Antibody Fv variants against a Clostridium cobalamin adenosyltransferase-like protein

The site posed a problem of mixed chemistry: its helices and loops set leucines and tyrosines among lysines, glutamates and an arginine, so a binder had to cover nonpolar surface while accommodating charges of both signs. The target was a cobalamin adenosyltransferase-like domain-containing protein from Clostridium, and the binder was an antibody Fv.

Target sequence: MKKNIDLISYPFLNEDFGPVDHEVLTDYLSSILGRIYSLNTPLKEETFWLMDKVLHLNGSIRGKLAIFDSDIKYGLNLISKLKSYNKDRISGFVYPIGHPIACEYHVARGIAKRVCRNLYLLKKSGTKVPEILLDFSNLITNLLFLFSLEVNRLNNIQEKIFISKSY

Starting Fv: VH: QVQLVQSGAEVKKPGASVKVSCKASGYTFTNYNMNWVRQAPRQGLEWMGMIIPNSGSTRYAQKFKDRVTMTRDTSTSTVYMELSSLRSEDTAVYYCARTISRGILGDALAYWGQGTLVTVSS VL: DIVMTQTPLSLSVTPGQPASISCRSSESLLLFDGSSLLYWYLHKPGQPPQLLIYLASDRASGVPDRFSGSGSGTDFTLKISRVEAEDVGVYYCMQDMAFPFTFGGGTKVEIK

Predicted complex (target, then binder):
Amino acid sequence: MKKNIDLISYPFLNEDFGPVDHEVLTDYLSSILGRIYSLNTPLKEETFWLMDKVLHLNGSIRGKLAIFDSDIKYGLNLISKLKSYNKDRISGFVYPIGHPIACEYHVARGIAKRVCRNLYLLKKSGTKVPEILLDFSNLITNLLFLFSLEVNRLNNIQEKIFISKSY
Amino acid sequence: QVQLVQSGAEVKKPGASVKVSCKASGYTFTNYNMNWVRQAPRQGLEWMGMIIPNSGSTRYAQKFKDRVTMTRDTSTSTVYMELSSLRSEDTAVYYCARTISRGILGDALAYWGQGTLVTVSS
Amino acid sequence: DIVMTQTPLSLSVTPGQPASISCRSSESLLLFDGSSLLYWYLHKPGQPPQLLIYLASDRASGVPDRFSGSGSGTDFTLKISRVEAEDVGVYYCMQDMAFPFTFGGGTKVEIK
């Protein structure tokens, strides 16, 4: 008997460490951003843009490079404006608490850090990783932090500063 | 065609409140932010705050934050600005203004309501 | 707050002659794509304000090409190549780089 088609895994999920690990992480990140979008974040346009670019980032290792200089500039413009909006809130590490949507951006940021780390590991393992993808992955982590600050600000919730005892 | 139609002129006594409406038509109401700008007699334009209609989230200028409330009704495509504890210096024409495009990079105030005169006198 | 300073406070212009209005911000309005978050409005008597220029230099829809904006960062200029009677009013610059959004003090343009 042939195995039921719904029991057959995608072939690339059986691969050794490589592009598949990037693809699984970026797919997960896009799903978190999709959830935040569907929760009607006050940053709906920006979150959709980022979700779309994470899906293009997903394919940019195994397939054609699909992150461009214009995407970097757009992301940097968002960062500039959000830093200006939240100037009084950027003073150190903060507890990842506040409005539920802000908390979702903190969760997404955690996944984005894993994406960034995985791209560096892929590069060290000999996989071709264009520099623009490393730049973009770092941009994503900074942008998601600012998204969390903006959501808290729009909901009149002040961050709580974390002071490490380890440093 | 984008249209913003505001409620009519109001005369109020000091200490009262006023609620100005701004009914939007000609576009998808929840896709664009709405701002409120006022102009007192012989004065310049002054930004008061904004509302994000899809979430209801607001941002107010510090000067007004304790006295202003902006709300929206998505079923009627209407934004409201309520200013409480009115003073004589709150006498002004109040405008609603929609952004040129979606998102925080599109905040130019492209479409304006006709204005609502609020007079505060004893 | 970002302070927006306009000069001159008023301008009396012979019809058909050029006019120039200056706006200076207390902080940079520059974005990474080279654009600046600076806008020009015209407030004619009896009408709501009208957007003329967005992002320092882009004309809004329906605005005549005799209006042009220039400048970057902190120093901006609105030029009217040939002032017409319909251009009378008060001109305002505005920034949206930071909350609160702030306007310049205005420049009244009159025909002499």

Every structure and outcome here came from computational prediction, and none was measured at the bench. Numbering ran sequentially along each chain. Binder residues are marked VH or VL, and unmarked residues belong to the target. A script chose the mutations and applied them to the template, the best design so far.

At the start, CDR-H3 lay against Glu45, Glu46 and the helix running from Tyr74 to Tyr85. CDR-L1 and CDR-L3 met the same helix, while CDR-H2 reached Thr41, Pro42, Arg153 and Leu154.

1. VH glycine 103 to alanine, with VL leucine 31 to valine, gave a far poorer predicted binder. VH Gly103 in CDR-H3 had only grazed Glu45 and Glu46, and VL Leu31 in CDR-L1 had rested against Asn77. The variant could not be placed reliably on the target. Lost glycine flexibility or the shorter reach of valine may have been responsible, but the two were not separated.

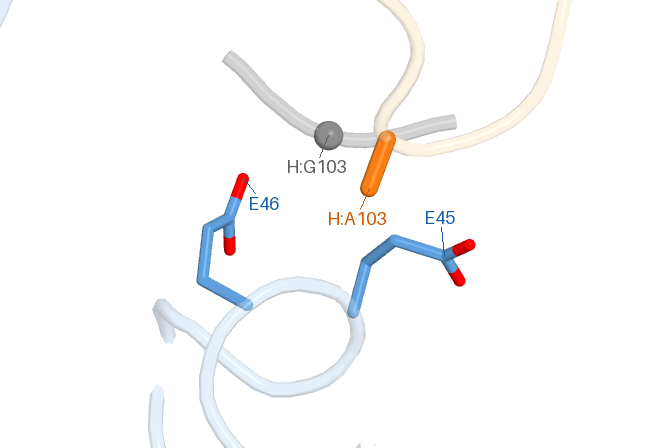
VH glycine 103 to alanine, overlaid on the template pose near Glu45 and Glu46, with the old residue gray, the new orange and the target's residues blue. In every panel, a dashed line is a polar contact in that particular model; the description keeps to bonds found in a majority of the models.

2. VH isoleucine 104 to proline alone made the Fv a much poorer predicted binder. The isoleucine had nestled among Glu46, Leu78, Leu82 and Tyr85, with its backbone hydrogen-bonded to Glu46 and Lys81. No dependable pose emerged for the variant. Proline lacks an amide hydrogen and restricts the backbone, which probably disturbed both bonding and packing.

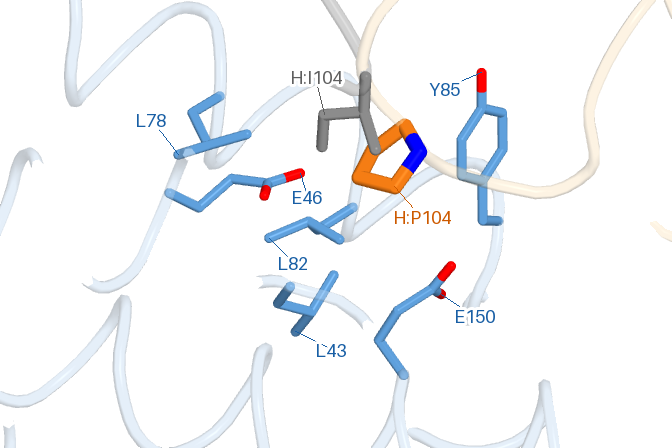
VH isoleucine 104 to proline, with Glu46, Leu78, Leu82 and Tyr85.

3. The variant combining VH serine 57 to tyrosine, VH leucine 105 to proline and VL phenylalanine 32 to tyrosine was a far poorer predicted binder. In the template, VH Ser57 touched Leu154, VH Leu105 lay across Tyr74, Asn77, Leu78 and Lys81, and VL Phe32 met Leu76 while its backbone bonded to Asn77. The new arrangement was too uncertain to show which mutation did the damage.

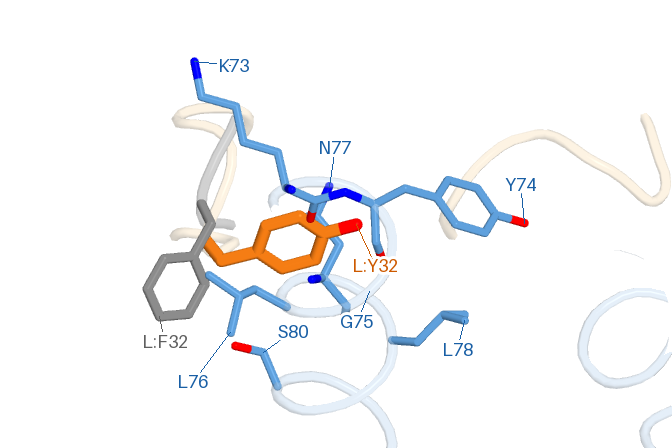
VL phenylalanine 32 to tyrosine, overlaid on the template pose near Leu76 and Asn77.

4. VH serine 57 to methionine, VL leucine 31 to aspartate and VL phenylalanine 32 to isoleucine produced a much poorer predicted binder. The original residues had contacted Leu154, Asn77 and Leu76, and their replacements could not be located with confidence. Adding a charge and removing a ring at adjacent CDR-L1 positions may have spoiled the fit to the helix, though the methionine could also have contributed.

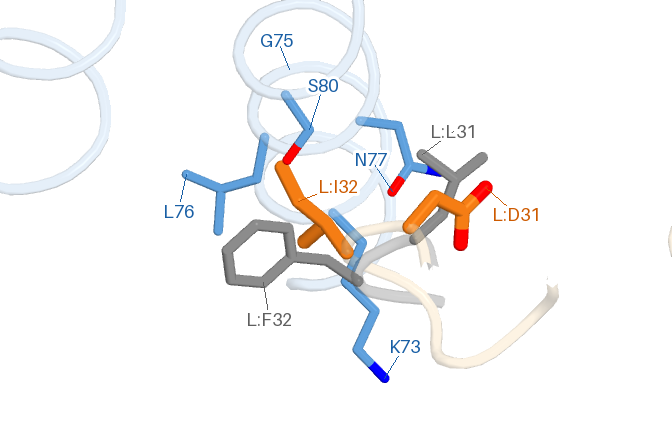
VL phenylalanine 32 to isoleucine and VL leucine 31 to aspartate, overlaid on the template pose near Leu76, Asn77 and Ser80.

5. With VH serine 57 to tyrosine, VH arginine 102 to glutamine and VH leucine 105 to proline, the Fv was a far poorer predicted binder. No trustworthy pose remained. Glutamine removed a positive charge that had lain beside Glu45, and proline again replaced the leucine spanning the helix. Either could plausibly have unsettled CDR-H3, but neither was tested alone.

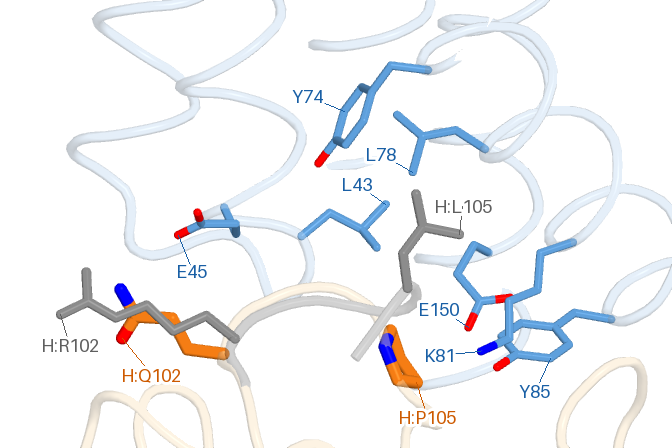
VH leucine 105 to proline and VH arginine 102 to glutamine, overlaid on the template pose near Glu45, Tyr74, Leu78 and Lys81.

6. VL methionine 97 to aspartate yielded a much poorer predicted binder. This CDR-L3 position kept its backbone hydrogen bond to Ser84 but lost its packing against that residue. The contact change was small for so large an effect, so the cost of placing a carboxylate at the interface, next to VL Asp96, may have added to it.

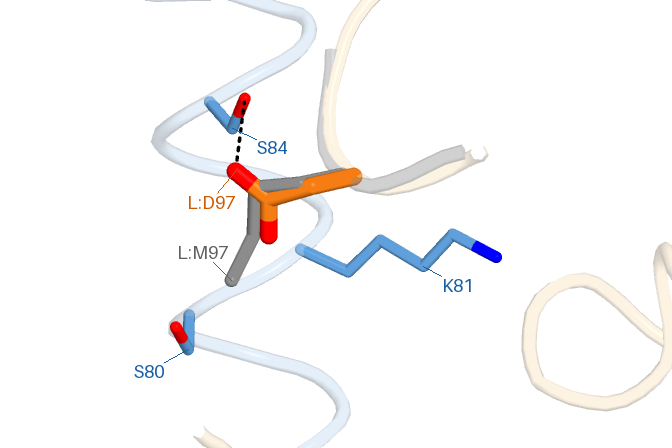
VL methionine 97 to aspartate, with Ser80, Lys81 and Ser84.

7. Together, VH glycine 106 to tyrosine, VH alanine 110 to glycine and VL serine 36 to asparagine made a far poorer predicted binder. None of these residues had consistently touched the target, and the variant had no reliable placement, so contacts did not explain the result. An altered shape of CDR-H3 or CDR-L1 was one possibility.

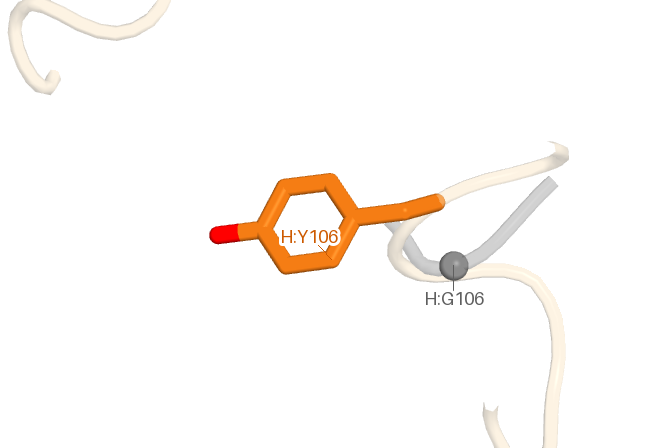
VH glycine 106 to tyrosine, overlaid on the template pose, with no target residue close enough to draw.

8. VH serine 57 to tyrosine, on its own, gave a better predicted binder. Serine had reached only Leu154, whereas tyrosine packed against Pro42, Leu154 and Asn155 and hydrogen-bonded to Asn155. A broad ring with a polar tip apparently suited this partly nonpolar patch, which suggested that the accompanying mutations had caused the losses in variants 3 and 5. This variant replaced the starting Fv as the template.

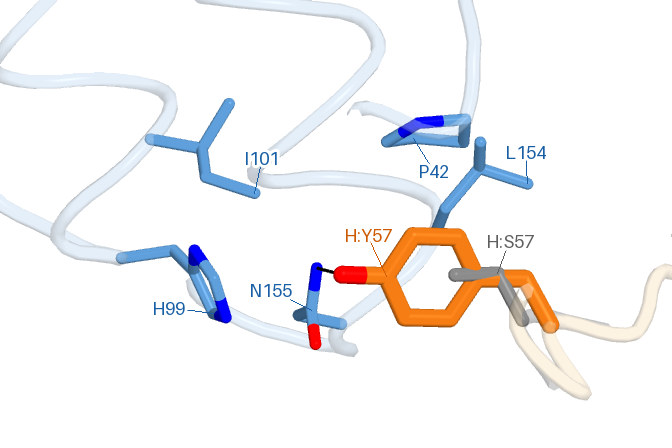
VH serine 57 to tyrosine, with Pro42, His99, Leu154 and Asn155.

9. Pairing VH arginine 59 to glutamate with VL phenylalanine 99 to proline produced a better predicted binder. VH Arg59 in CDR-H2 had pressed a positive charge against Arg153, and glutamate formed a salt bridge there instead. VL Pro99 retained the contact with Tyr85, which gained VL Phe101 as a partner and lost VH Ile104. Turning repulsion into attraction was a plausible cause, although it was not isolated. Both mutations entered the template.

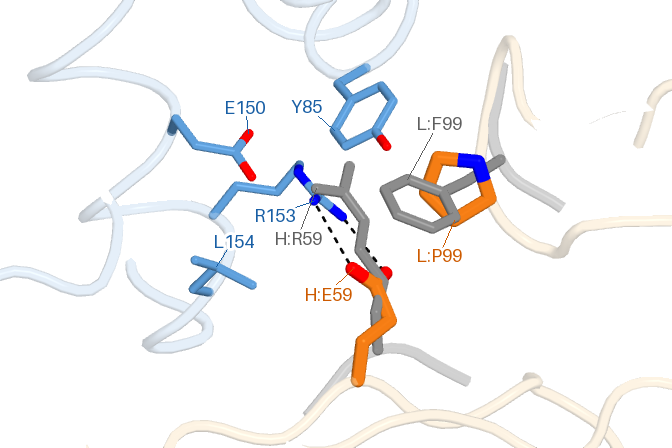
VH arginine 59 to glutamate and VL phenylalanine 99 to proline, with Arg153 and Tyr85.

10. VH leucine 105 to glutamine and VL leucine 31 to isoleucine left a far poorer predicted binder. Where VH Leu105 had covered Tyr74, Asn77, Leu78 and Lys81, glutamine merely brushed Lys81. The contact at VL position 31 moved from Asn77 to Ser80, and VH Tyr57 lost its hold on Asn155 and a hydrogen bond it had been making to His99. A polar amide probably suited the leucine's patch badly, though both mutations may have mattered.

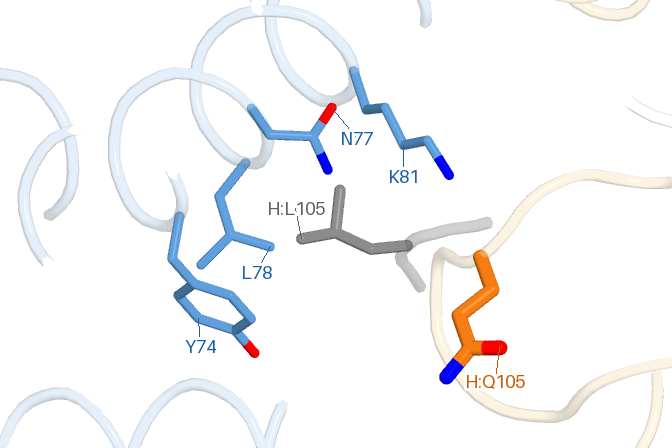
VH leucine 105 to glutamine, with Tyr74, Asn77, Leu78 and Lys81.

11. The variant carrying VH tyrosine 57 to serine, VL aspartate 58 to asparagine and VL proline 99 to phenylalanine was a much poorer predicted binder. It sat differently on the target. VH Ser57 met Lys87 instead of the patch around Leu154, and VL Phe99 lay against Ser80, Lys81 and Ser84 instead of Tyr85. VL position 58 in CDR-L2 made no lasting contact in either form. Keeping VH Glu59 was evidently not enough to preserve the pose.

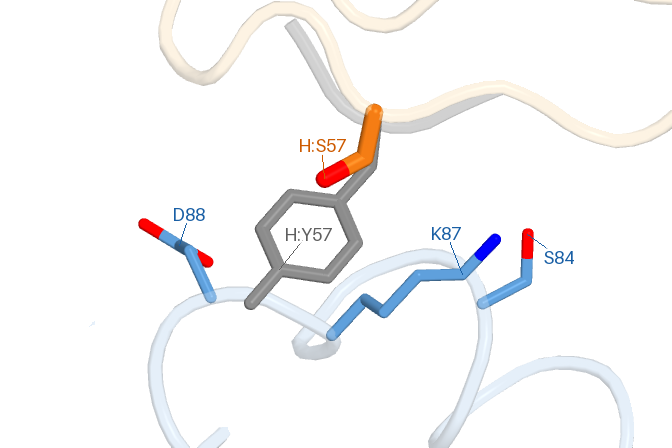
VH tyrosine 57 to serine, with the template overlaid on the new pose near Ser84, Lys87 and Asp88.

12. VH asparagine 54 to aspartate, VH alanine 108 to glycine and VL alanine 98 to serine made the Fv a better predicted binder. VH Asn54 had only skimmed Asn40 and Lys44, while aspartate settled against Lys44 in a salt bridge. VL Ser98 turned a glancing contact into packing against Ser84 and a hydrogen bond to its backbone. VH position 108 had no steady partner before or after, and VH Tyr57 lost its bond to His99. Either new polar interaction could have helped, and all three mutations were carried forward.

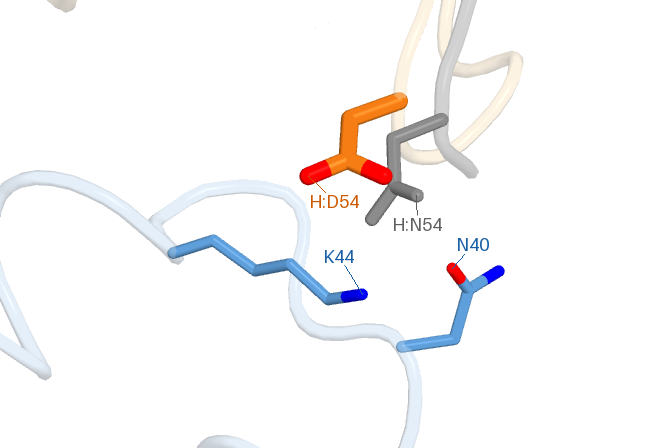
VH asparagine 54 to aspartate, with Asn40 and Lys44.

13. VH isoleucine 104 to proline, made on the updated template, gave a poorer predicted binder. The backbone hydrogen bonds to Glu46 and Lys81 disappeared, and the residue shifted from Lys81 and Leu82 toward Pro42 and Glu45. VH Leu105 followed, leaving Tyr74, Asn77 and Leu78 for Leu43 and Glu46. The penalty was smaller than in variant 2, but proline appeared to draw the CDR-H3 tip off its helix.

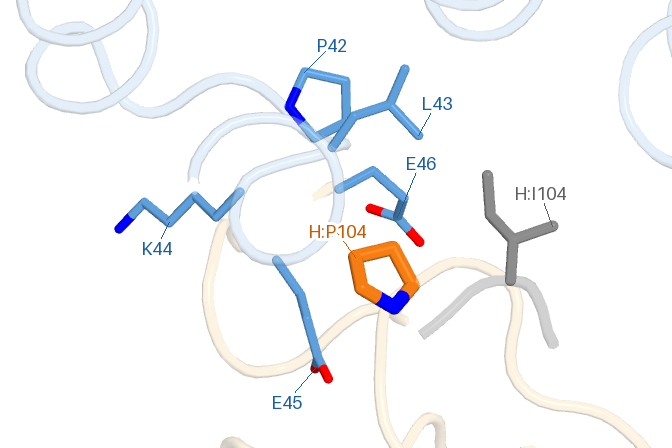
VH isoleucine 104 to proline, with the template overlaid on the new pose near Pro42, Leu43, Glu45 and Glu46.

14. Mutating VH aspartate 54 to proline, VH serine 55 to isoleucine and VH tyrosine 57 to tryptophan resulted in a far poorer predicted binder. The Lys44 salt bridge and the hydrogen bonds to Asn40 and Asn155 vanished, as did the bonds from framework VH Lys65 to Asn156 and from VL Ser98 to Ser84. Isoleucine touched Asn40 and Pro42, and tryptophan covered Pro42, His99 and Leu154, but this packing seemingly could not replace the polar interactions.

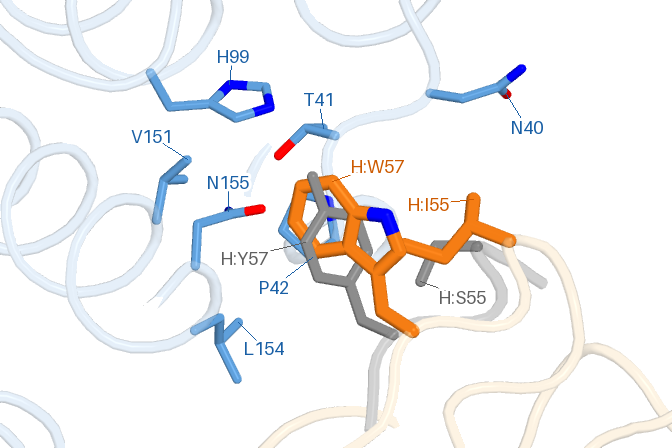
VH tyrosine 57 to tryptophan and VH serine 55 to isoleucine, with Asn40, Pro42, His99, Leu154 and Asn155.

15. With VH glutamate 59 to arginine, VL methionine 97 to lysine and VL serine 98 to glycine, the result was a much poorer predicted binder. Like charges again met at Arg153 in place of the salt bridge. VL Lys97 still touched Ser84 but lost its backbone hydrogen bond, and VL Gly98 gave up the serine's bond and packing. Losses in both CDR-H2 and CDR-L3 probably contributed.

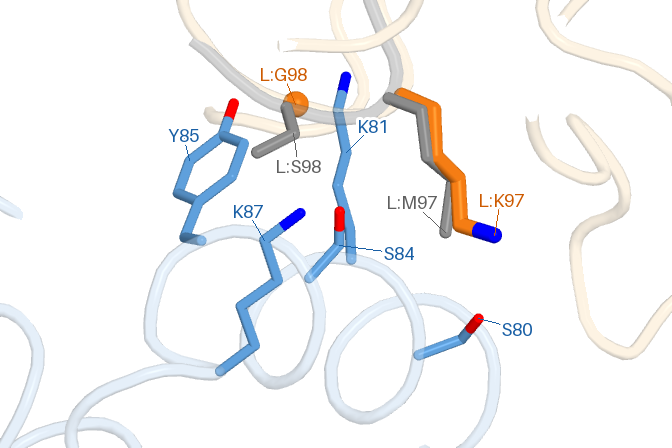
VL methionine 97 to lysine and VL serine 98 to glycine, with Ser84, Tyr85 and Lys87.

16. VH isoleucine 104 to leucine gave a comparable predicted binder, and the template kept isoleucine. Leucine preserved the backbone bonds to Glu46 and Lys81 and the packing against Glu46, Lys81 and Leu82, while exchanging Leu43 for Leu78 and Tyr85. The position seemed to accept either aliphatic shape with its backbone bonding intact.

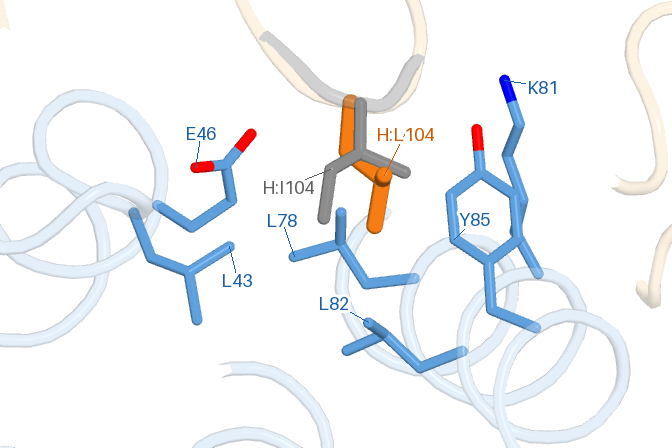
VH isoleucine 104 to leucine, with Leu43, Glu46, Leu78, Lys81, Leu82 and Tyr85.

17. VH tyrosine 57 to glutamate, combined with VH glycine 103 to threonine, was a far poorer predicted binder. Glutamate still met Pro42 and Leu154 and hydrogen-bonded to Asn155, but no longer packed against it. Threonine made only faint contacts. Elsewhere, VH Lys65 lost Asn156 and VL Asp33 lost Lys73, while VH Asp107 gained a salt bridge to Lys81. These mixed changes explained little. A charge against nonpolar surface, or strain from replacing glycine, may have mattered more.

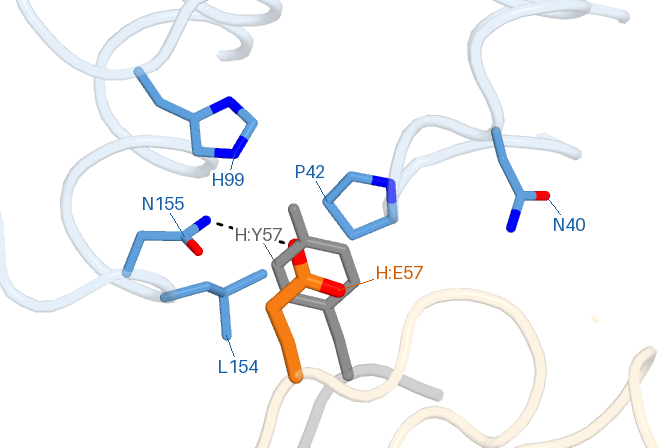
VH tyrosine 57 to glutamate, with Pro42, His99, Leu154 and Asn155.

Variant 12 was the best design overall, a far better predicted binder than the starting Fv, with a confidently modelled interface. Its mutations had introduced VH Asp54, VH Tyr57, VH Glu59, VH Gly108, VL Ser98 and VL Pro99.

Final Fv: VH: QVQLVQSGAEVKKPGASVKVSCKASGYTFTNYNMNWVRQAPRQGLEWMGMIIPDSGYTEYAQKFKDRVTMTRDTSTSTVYMELSSLRSEDTAVYYCARTISRGILGDGLAYWGQGTLVTVSS VL: DIVMTQTPLSLSVTPGQPASISCRSSESLLLFDGSSLLYWYLHKPGQPPQLLIYLASDRASGVPDRFSGSGSGTDFTLKISRVEAEDVGVYYCMQDMSPPFTFGGGTKVEIK

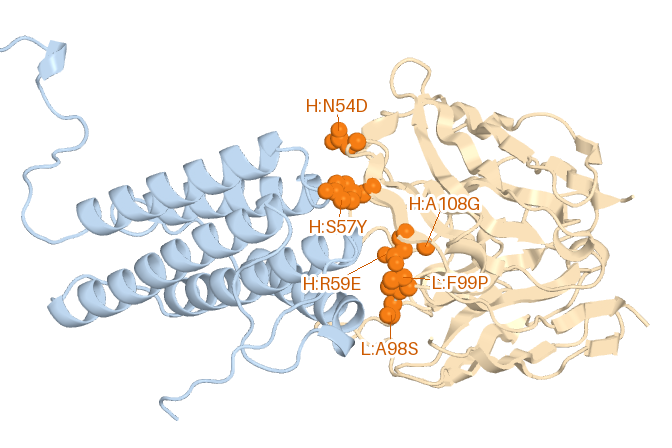
The final complex, with the target pale blue, the binder pale orange and the side chains that differ from the start as orange spheres.

In CDR-H2, the predictions favored tyrosine at VH 57, covering Pro42 and Leu154 and bonding to Asn155, the only gain traced to a single mutation. They also favored designs with acidic residues at VH 54 and VH 59, opposite Lys44 and Arg153. In CDR-H3, the preferred arrangement had isoleucine or leucine at VH 104, with its backbone bonded to Glu46 and Lys81, leucine at VH 105 across the helix, and VH Arg102 paired with Glu45.

On the light chain, the favored design had methionine at VL 97 and a small hydroxyl side chain at VL 98 against Ser84, with nonpolar VL Leu31 and VL Phe32 beside Asn77 and Leu76. VL Glu27 and VL Asp96 formed salt bridges with Lys87 and Lys81 but were never varied.

The predictions argued most directly against proline at VH 104 and aspartate at VL 97. Less certainly, because the mutations came in groups, they disfavored a positive charge facing Arg153, proline or glutamine at VH 105, larger residues in place of VH Gly103 and VH Gly106, and trading the polar contacts of CDR-H2 for hydrophobic bulk.